# Editing an Antibody Fv Against a DnaB-like N-terminal Domain

Target, a DNA helicase DnaB-like N-terminal domain-containing protein from an Acidobacteriota bacterium: MDEAERHLSTAEMERSLLAALCASALDPQTHAEILERLAVHTYANPDHKVIFGALLKMPRASAQHIRETLSARLTLLGFPDIDVEPIFELAPPSPERIRTLLHQLSR

Starting antibody Fv, heavy then light chain: VH: EVQLVESGGGLVQPGGSLRLSCAASGFTFSKAATSWVRQAPGKGLEWVATIWKKSDDTYYLDSVKGRFTISRDSSKNTLYLQMNSLRAEDTAVYYCAPRTRGRPEYWGQGTLVTVSS VL: DIQMTQSPSSLSASVGDRVTITCKASQNIDLSFAWYQQKPGKAPKTLIYLIDILHTGVPSRFSGSGSGTDFTLTISSLQPEDFATYFCLQHYNGQLTFGQGTKVEIK

Predicted starting complex, target first:
Amino acid sequence: MDEAERHLSTAEMERSLLAALCASALDPQTHAEILERLAVHTYANPDHKVIFGALLKMPRASAQHIRETLSARLTLLGFPDIDVEPIFELAPPSPERIRTLLHQLSR
Amino acid sequence: EVQLVESGGGLVQPGGSLRLSCAASGFTFSKAATSWVRQAPGKGLEWVATIWKKSDDTYYLDSVKGRFTISRDSSKNTLYLQMNSLRAEDTAVYYCAPRTRGRPEYWGQGTLVTVSS
Amino acid sequence: DIQMTQSPSSLSASVGDRVTITCKASQNIDLSFAWYQQKPGKAPKTLIYLIDILHTGVPSRFSGSGSGTDFTLTISSLQPEDFATYFCLQHYNGQLTFGQGTKVEIK
């Protein structure tokens, strides 16, 4: 099924932007824009709020380091039952897609 | 819908023993950490014990360590608290509280344990 | 060990009043904070988790705020059914510590 033909829920947009933060190919300006939007966002999925909070404390970590350590970091923060695999299953969005998502979440 | 029913409380003399049970429906104990939390009459909430997803990973309040044992039976979907060498200070309502996002989300109605001479 | 200092221990207020209850953690506990309501003879119920997210079915007159070590529960317009005792909880690093409780009496 073609994913481009589906409406994205707020939680799906959150997941896509979190996947972008966990990838290694973002330019600094785009990275900063995602952080700014997600910092003020009212989360539809509470697990995404916790994941974002953990990623804020890893501002320059490589994609491999994030993949290897994120779940353990969530456990240390007090959230041992949050599953991070949905973030890593998703292919990171393109820069053009990121701009669309940021605009959609701002509404 | 999650439902939790605690049982096994009662009146017991100091030094006695009781075994508390918590039966669950709509929730599976083997898939989440669960805690016992107690409340003495007119007092606040106090954590007692936690069992993590594996039965060997158990943690206890210092004052009950060595006297209380938390366990579960996955075939019966039931959580237990074995309480030995009971003291007057253990008098409380005991709640079974599964943890979601690391904290108690659902609570049973509690079972009263009274330790009195 | 992390200690939670809740204040006040009790208060009296009229229907329609704005009520504020505070909790202070002995160290930074990140997002690992929740508020519970307990009515006489009943088990505690979750009001708010992750500092400021309302649990399902909780009226919008309840709100949570704060960060790090200082946390506030606000009831914007007290209703007769809000007569209860309120507890804060920290669960950082998997440990559970409850505040001492605040008894709210409607007068």
């Amino acid at each position: 099924m073609d994913e481009a033909e589906r409406h994205l829920s707020t939680a799906e947009m959150e997941r896509s932007l979190l996947a972008a933060l966990c990838a290694s190919a973002l330019d600094p300006q785009t990275h900063a824009e995602i952080l700014e939007r997600l910092a003020v966002h009212t989360y539809a999925n509470p697990d995404h709020k916790v994941i974002f909070g953990a990623l804020l404390k890893m501002p320059r970590a490589s994609a491999q380091h994030i993949r290897e350590t994120l779940s353990a970091r969530l456990t240390l923060l007090g959230f041992p039952d949050i599953d991070v695999e949905p973030i890593f299953e998703l292919a990171p969005p393109s820069p053009e897609r990121i701009r669309t998502l940021l605009h959609q979440l701002s509404r | 819908e999650v439902q939790l029913v605690e049982s096994g409380g009662g009146l017991v003399q100091p030094g006695g023993s009781l075994r508390l049970s918590c039966a669950a429906s709509g929730f599976t104990f083997s898939k989440a950490a669960t805690s016992w939390v107690r409340q003495a009459p007119g007092k606040g909430l106090e954590w007692v014990a936690t069992i993590w997803k594996k039965s060997d990973d158990t943690y206890y309040l210092d004052s009950v360590k060595g006297r209380f044992t938390i366990s579960r039976d996955s075939s019966k979907n039931t959580l237990y608290l074995q309480m030995n060498s009971l003291r007057a200070e253990d008098t409380a309502v005991y709640y079974c509280a599964p943890r979601t996002r690391g904290r108690p989300e659902y609570w049973g109605q509690g079972t009263l344990v009274t330790v009195s001479s | 060990d992390i200690q939670m200092t809740q204040s006040p221990s009790s208060l009296s207020a009229s229907v329609g009043d704005r009520v504020t209850i505070t909790c202070k953690a002995s160290q930074n506990i990140d997002l690992s904070f929740a508020w519970y309501q307990q009515k006489p003879g009943k088990a505690p119920k979750t009001l708010i988790y992750l500092i400021d997210i309302l649990h399902t079915g909780v009226p919008s007159r309840f709100s949570g705020s704060g960060s790090g070590t200082d946390f506030t529960l606000t009831i914007s317009s007290l209703q007769p059914e809000d007569f209860a005792t309120y507890f804060c909880l920290q669960h950082y690093n998997g440990q559970l510590t409850f505040g001492q409780g605040t008894k709210v009496e409607i007068k």

DnaB-type helicases unwind DNA during bacterial replication. The binder's residues carry the prefixes H: and L:, and are numbered sequentially along each chain; residues without a prefix belong to the target. Every structure here is a model and every effect on binding comes from a computed score, with no experiment behind either.

The site combines a helical stretch around Pro46 to Val50, another ending near Leu77, and the loop from Gly78 to Asp83. It offers acids (Asp47, Asp81), bases (Lys49, Lys57), greasy surface (Pro46, Val50, Leu77, Phe79, Pro80) and exposed backbone.

In the starting model, H:Arg101 pairs with Asp47, L:Asp52 with Lys49, and L:Asp30 with Lys57. L:Leu50 lies against Pro46, Val50 and Phe79. Each mutant below is compared with the parent, the best design so far.

## L:isoleucine 53 to threonine, L:histidine 91 to phenylalanine

L:Ile53, in CDR-L2, only grazes Pro46 and Lys49. L:His91, in CDR-L3, uses its side chain to hydrogen-bond to the backbone of Gly78 and also rests on Phe79.

The mutant is predicted to bind worse, so the parent stays. L:Thr53 gains a hydrogen bond to Lys49, while L:Phe91 keeps its contact with Phe79 but cannot replace the lost hydrogen bond. That loss may explain the drop, though the two changes came together.

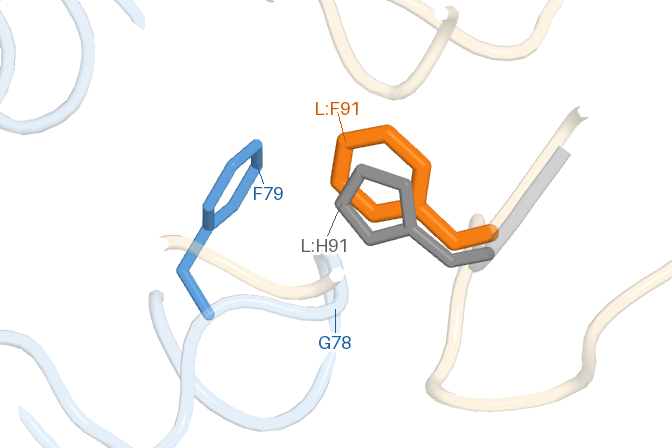
L:histidine 91 to phenylalanine beside Gly78 and Phe79, with the old side chain in gray, the new one in orange and the target in blue. Throughout, dashed lines are the polar contacts of just the one model drawn; the text goes by what most predictions agree on, which may be fewer bonds.

## H:threonine 100 to alanine, H:glycine 102 to leucine

Both residues sit in CDR-H3. H:Thr100 has slight contact with Asp81, and the backbone of H:Gly102 hydrogen-bonds to the same aspartate.

Predicted affinity falls sharply, and the parent is kept. The model no longer places the binder reliably, so there are no new contacts to interpret. Leucine is much bulkier than glycine and may not fit here, but the pair cannot be separated.

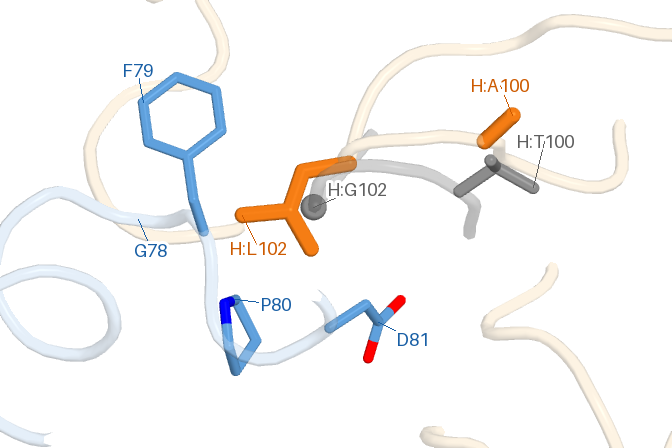
H:threonine 100 to alanine and H:glycine 102 to leucine, near Gly78, Phe79, Pro80 and Asp81.

## L:isoleucine 53 to threonine, L:asparagine 93 to valine

The threonine change returns with a new partner. L:Asn93, in CDR-L3, holds Leu76 through a hydrogen bond between the two backbones.

By the score this mutant is about level with the parent, which remains in place. L:Val93 keeps the backbone bond, as might be expected when the side chain is not making it. L:Thr53 now only brushes Lys49. The near-tie also hints that threonine 53 was not the main problem in the first mutant.

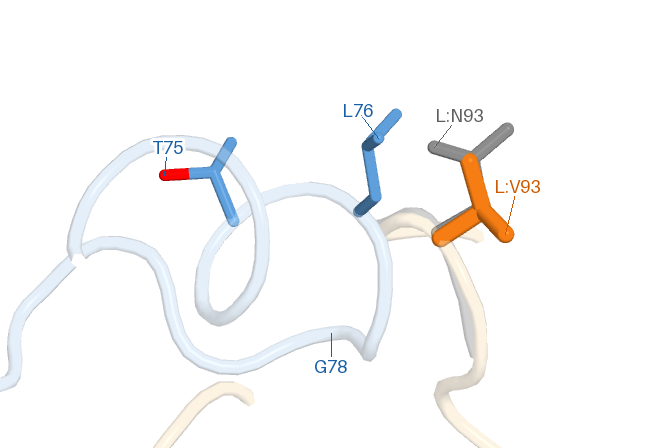
L:asparagine 93 to valine, near Thr75, Leu76 and Gly78.

## H:arginine 101 to tyrosine, L:serine 32 to tyrosine

H:Arg101, in CDR-H3, forms a salt bridge with Asp47, packs against Pro46 and hydrogen-bonds to Asp81 through its backbone. L:Ser32, in CDR-L1, reaches the backbone of Leu77 with its side chain and touches Phe79.

The mutant is far inferior by the score, and the parent stands. Its placement on the target is too uncertain to read contacts from. Tyrosine has no positive charge to offer Asp47, and at position 32 it is much larger than serine; either could contribute.

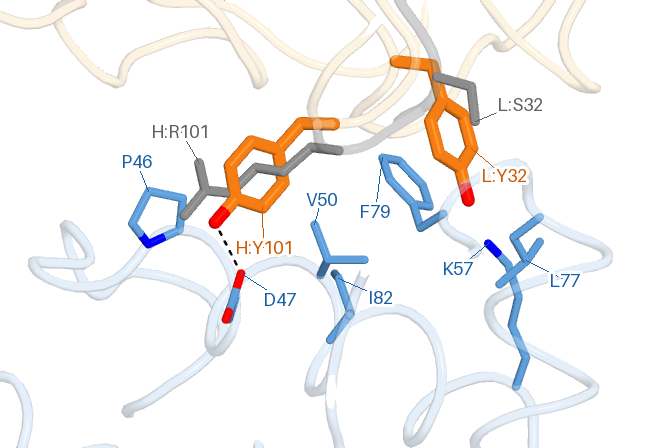
H:arginine 101 to tyrosine and L:serine 32 to tyrosine, with Pro46, Asp47, Val50, Lys57, Leu77, Phe79 and Ile82.

## H:arginine 101 to tyrosine, L:aspartate 52 to tryptophan

The same heavy-chain change is now paired with one in CDR-L2, where L:Asp52 forms a salt bridge with Lys49.

This combination is expected to reduce affinity greatly, and the parent is unchanged. Again the modelled pose cannot be trusted. Both changes remove a charge that faced an opposite charge on the target, a plausible reason for the fall, with no way to divide the blame.

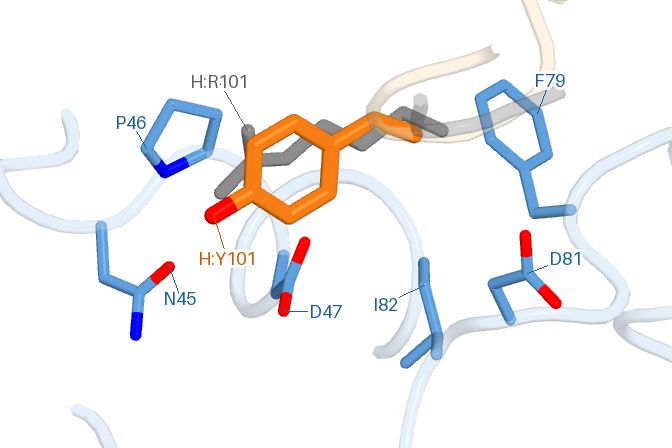
H:arginine 101 to tyrosine, near Asn45, Pro46, Asp47, Phe79, Asp81 and Ile82.

## H:tryptophan 52 to asparagine, H:glycine 102 to alanine

H:Trp52, in CDR-H2, lies on Pro80. H:Gly102 contributes its backbone hydrogen bond to Asp81.

The mutant is predicted to bind better and becomes the new parent. H:Asn52 still covers Pro80. H:Ala102 now meets Pro46, Asp47 and Phe79, and its backbone bonds to Asp47 instead of Asp81. Nearby, H:Ala33 gains Pro80, and H:Arg101 trades Pro46 for Asp47 and Asp81, while L:Ser32 loses Phe79. Alanine's small methyl group may add contact without the bulk of leucine, but the asparagine could matter too.

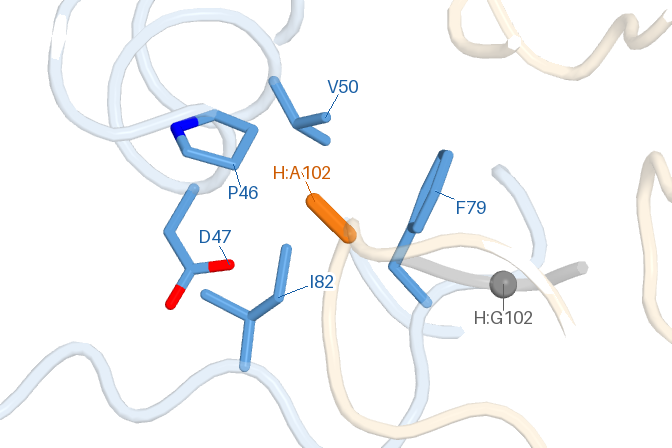
H:glycine 102 to alanine, with the old binder laid onto the new pose, near Pro46, Asp47, Val50, Phe79 and Ile82.

## H:arginine 99 to proline, L:asparagine 93 to aspartate

H:Arg99, in CDR-H3, has light contact with Gly78, Phe79 and Asp81. L:Asn93 still makes its backbone bond to Leu76.

Predicted affinity drops by a wide margin, so the parent is retained. No dependable arrangement of the complex emerges. Proline is rigid and uncharged, and could disturb the loop as well as remove the arginine, but this mutant alone does not show which change matters.

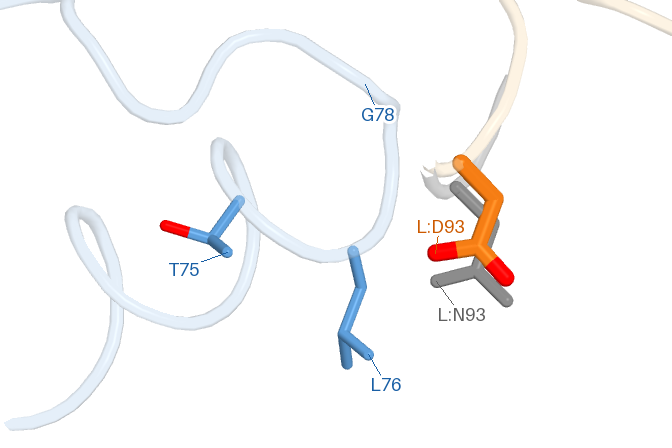
L:asparagine 93 to aspartate, near Thr75, Leu76 and Gly78.

## H:threonine 34 to methionine, H:arginine 101 to glycine

H:Thr34, in CDR-H1, has no lasting contact with the target. H:Arg101 has its salt bridge to Asp47, packs on Asp47, Asp81 and Ile82, and keeps its backbone bond to Asp81.

The mutant is predicted to bind worse, and the parent holds. H:Gly101 retains only the backbone bond; H:Met34 still touches nothing steadily. H:Ala33 also leaves Pro80, and L:Leu50 loses Lys49. The missing arginine side chain, with its charge, is the likelier cause.

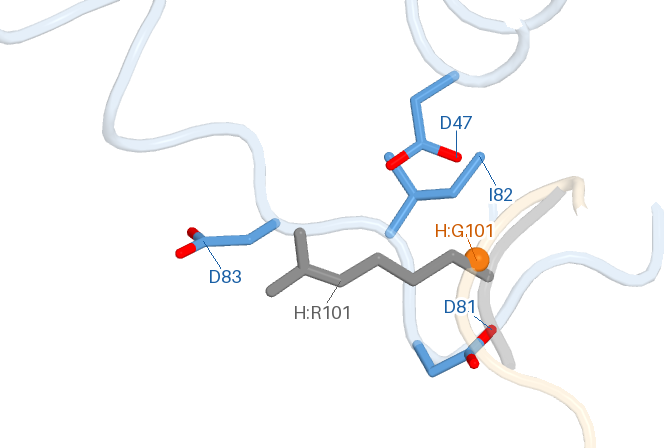
H:arginine 101 to glycine, near Asp47, Asp81, Ile82 and Asp83.

## H:threonine 100 to tyrosine, L:aspartate 30 to glutamate

H:Thr100 grazes Asp81. L:Asp30, in CDR-L1, forms a salt bridge with Lys57 and packs on Leu77.

This pair is expected to enhance affinity, and it is carried forward as the parent. H:Tyr100 still has only a fleeting contact with Asp81. L:Glu30 stays on Leu77 but shifts its salt bridge to Arg73, perhaps because its side chain is longer. L:Leu31 gains Phe79 and L:Tyr92 gains Leu76. The contacts do not settle which change helps.

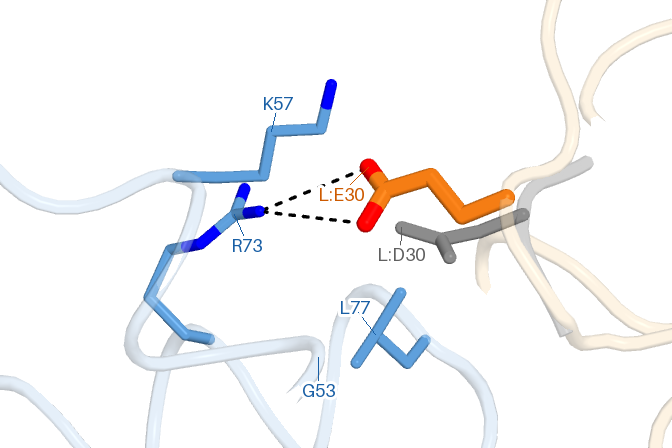
L:aspartate 30 to glutamate, near Gly53, Lys57, Arg73 and Leu77.

## H:arginine 101 to tyrosine, H:alanine 102 to valine

These neighbors both face Asp47: H:Arg101 by salt bridge and packing, H:Ala102 by packing and its backbone bond. H:Ala102 also touches Pro46 and Phe79.

The result is far worse by the score, and the parent stays. H:Tyr101 moves onto Phe79, and H:Val102 has no steady contact. New contacts to Asp81 from H:Ala33 and H:Lys53 evidently do not compensate. Losing the positive charge beside Asp47 is a likely factor, and valine's extra bulk may be another.

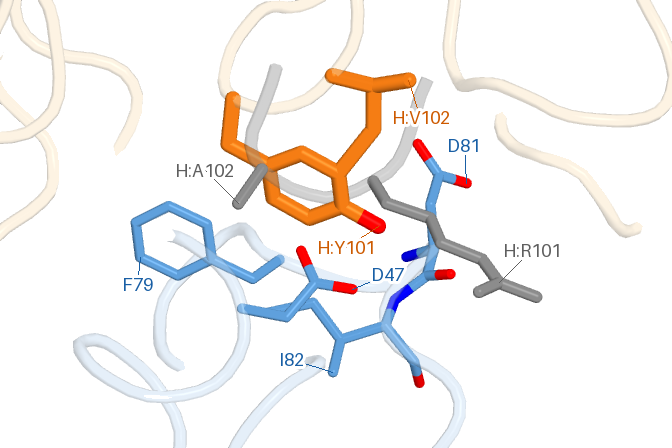
H:arginine 101 to tyrosine and H:alanine 102 to valine, with the old binder laid onto the new pose, near Asp47, Phe79, Asp81 and Ile82.

## H:arginine 101 to glycine, L:tyrosine 92 to phenylalanine

H:Arg101 has the same contacts as before. L:Tyr92, in CDR-L3, packs on Leu76 and Leu77.

The mutant is inferior by the score and is not adopted. H:Gly101 is again left with its backbone bond to Asp81. L:Phe92 keeps Leu77 but not Leu76, and L:Leu50 again loses Lys49. The lost salt bridge to Asp47 offers a reasonable explanation, with some doubt owing to the second change.

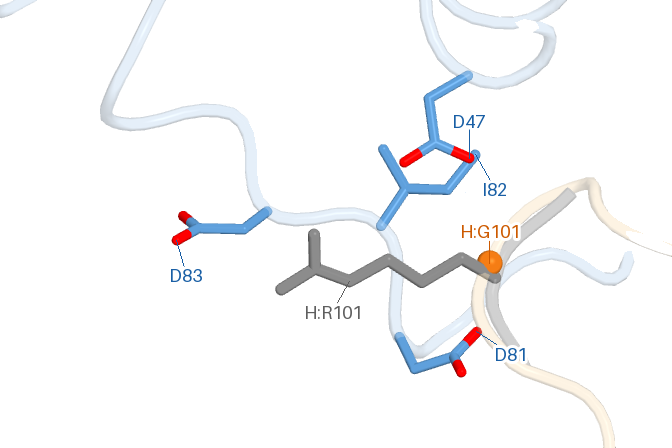
H:arginine 101 to glycine, near Asp47, Asp81, Ile82 and Asp83.

## H:arginine 101 to lysine, L:leucine 31 to glutamine

Lysine retains the positive charge at H:101. L:Leu31, in CDR-L1, packs on Lys49, Val50 and Phe79.

Predicted affinity falls, leaving the parent in place. H:Lys101 keeps the packing and the backbone bond, but the salt bridge to Asp47 is absent. L:Gln31 gains a side-chain hydrogen bond to the backbone of Lys49 and gives up Val50 and Phe79, a poor trade perhaps for a polar group among greasy ones. Either change may be responsible.

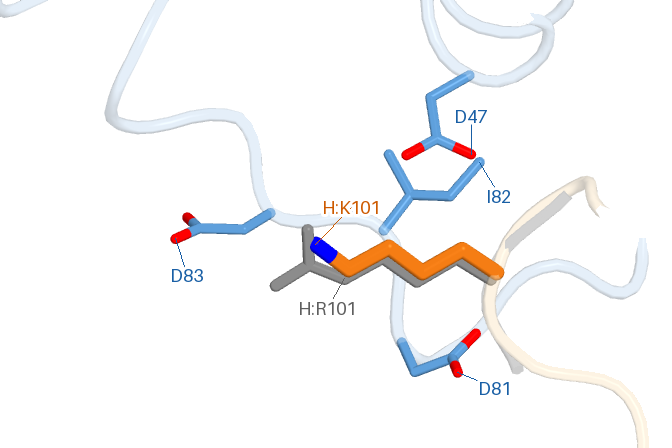
H:arginine 101 to lysine, near Asp47, Asp81, Ile82 and Asp83.

## H:arginine 101 to glycine, H:arginine 103 to tyrosine

H:Arg103, also in CDR-H3, packs on Pro46; H:Arg101 is as described.

The mutant is predicted to bind worse, and the parent remains. H:Tyr103 still covers Pro46, whereas H:Gly101 loses everything except its backbone bond. That points to position 101, without proving it.

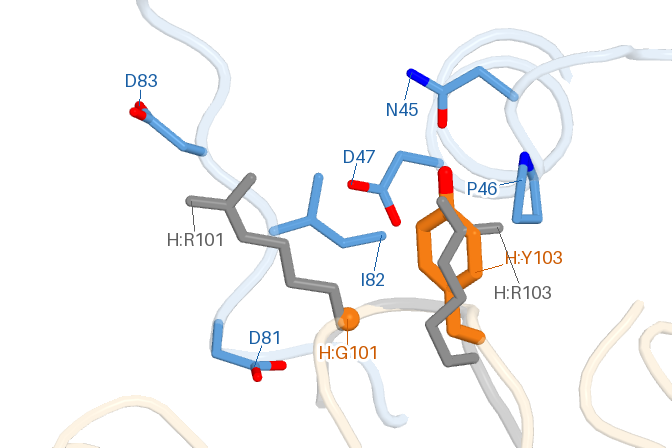
H:arginine 101 to glycine and H:arginine 103 to tyrosine, near Asn45, Pro46, Asp47, Asp81, Ile82 and Asp83.

## L:asparagine 93 to isoleucine, L:glycine 94 to arginine

L:Asn93 packs on Leu76 and shares the backbone hydrogen bond with it. L:Gly94 is only marginally in contact with Leu76 and Gly78.

This mutant is expected to reduce affinity, so the parent is kept. L:Ile93 still packs on Leu76 but loses the backbone bond, and L:Arg94 finds no stable contact. L:Glu30 swings back from Arg73 to Lys57. The missing backbone bond may be the cost, though bulky arginine in place of glycine could have caused the shift.

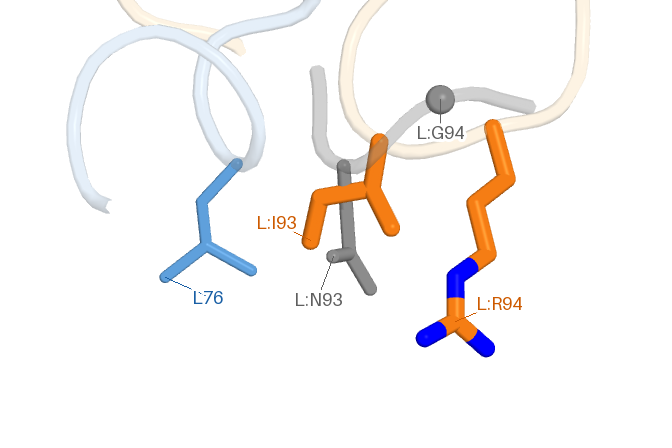
L:asparagine 93 to isoleucine and L:glycine 94 to arginine, near Leu76.

## H:alanine 33 to valine, L:isoleucine 53 to asparagine

H:Ala33, in CDR-H1, packs on Pro80. L:Ile53 packs on Lys49.

The mutant is superior by the score and becomes the parent. H:Val33 covers Asp81 as well as Pro80, in keeping with its larger side chain. L:Asn53 hydrogen-bonds to Lys49, a polar match that isoleucine cannot make. L:His91 gains the backbone of Leu77, while L:Leu31 loses Phe79. The two changes share the credit.

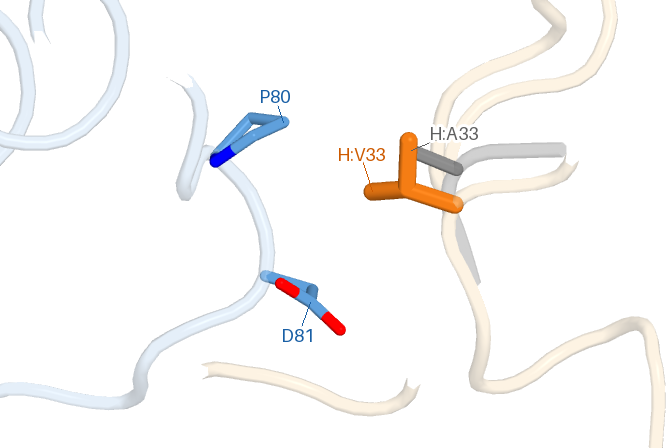
H:alanine 33 to valine, near Pro80 and Asp81.

## L:leucine 31 to methionine, L:asparagine 93 to aspartate

L:Leu31 packs on Lys49 and Val50; L:Asn93 has its packing and backbone bond with Leu76.

Predicted affinity is essentially unchanged, and the parent is not replaced. Both new residues preserve the old contacts. Methionine is also flexible and greasy, and aspartate 93 leaves the backbone bond intact.

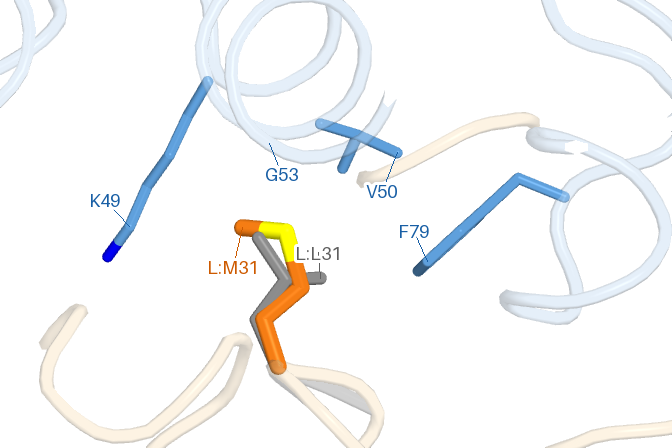
L:leucine 31 to methionine, near Lys49, Val50, Gly53 and Phe79.

## The overall best design

The best design is the mutant with H:valine 33 and L:asparagine 53, which also carries H:asparagine 52, H:tyrosine 100, H:alanine 102 and L:glutamate 30. It is predicted to bind far better than the start, with a confidently modelled interface.

Final antibody Fv, heavy then light chain: VH: EVQLVESGGGLVQPGGSLRLSCAASGFTFSKAVTSWVRQAPGKGLEWVATINKKSDDTYYLDSVKGRFTISRDSSKNTLYLQMNSLRAEDTAVYYCAPRYRARPEYWGQGTLVTVSS VL: DIQMTQSPSSLSASVGDRVTITCKASQNIELSFAWYQQKPGKAPKTLIYLIDNLHTGVPSRFSGSGSGTDFTLTISSLQPEDFATYFCLQHYNGQLTFGQGTKVEIK

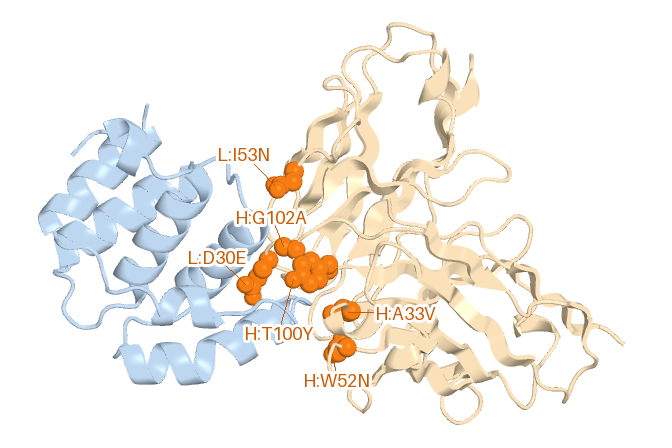
The whole final complex, with the target in pale blue, the binder in pale orange and the side chains that differ from the start as orange spheres.

## What this target wants from a binder

The predictions favor arginine at H:101, where it can pair with Asp47 and pack near Asp81 and Ile82. Tyrosine, glycine and lysine all accompany losses, and none keeps the salt bridge, though each came with another change. Next door, H:102 favors small alanine; leucine and valine appear only in much weaker mutants. Proline at H:99 is best avoided: its partner, L:aspartate 93, later proves harmless in a different parent.

Around Pro80, modest side chains suffice: asparagine at H:52 and valine at H:33 both belong to improved designs.

On the light chain, the predictions favor acids facing the target's bases: glutamate at L:30 for Arg73 and aspartate at L:52 for Lys49. Asparagine at L:53 adds a polar partner for Lys49. L:31 suits a greasy residue, leucine or methionine, more than glutamine. L:His91 and L:Ser32 are worth keeping for their side-chain bonds to target backbone, and L:93 tolerates changes that preserve its backbone bond to Leu76.

What to avoid, then, is stripping charge from beside Asp47 or Lys49, and forcing bulk into H:102. Because the changes came in pairs, these remain tendencies in a model, not proven rules.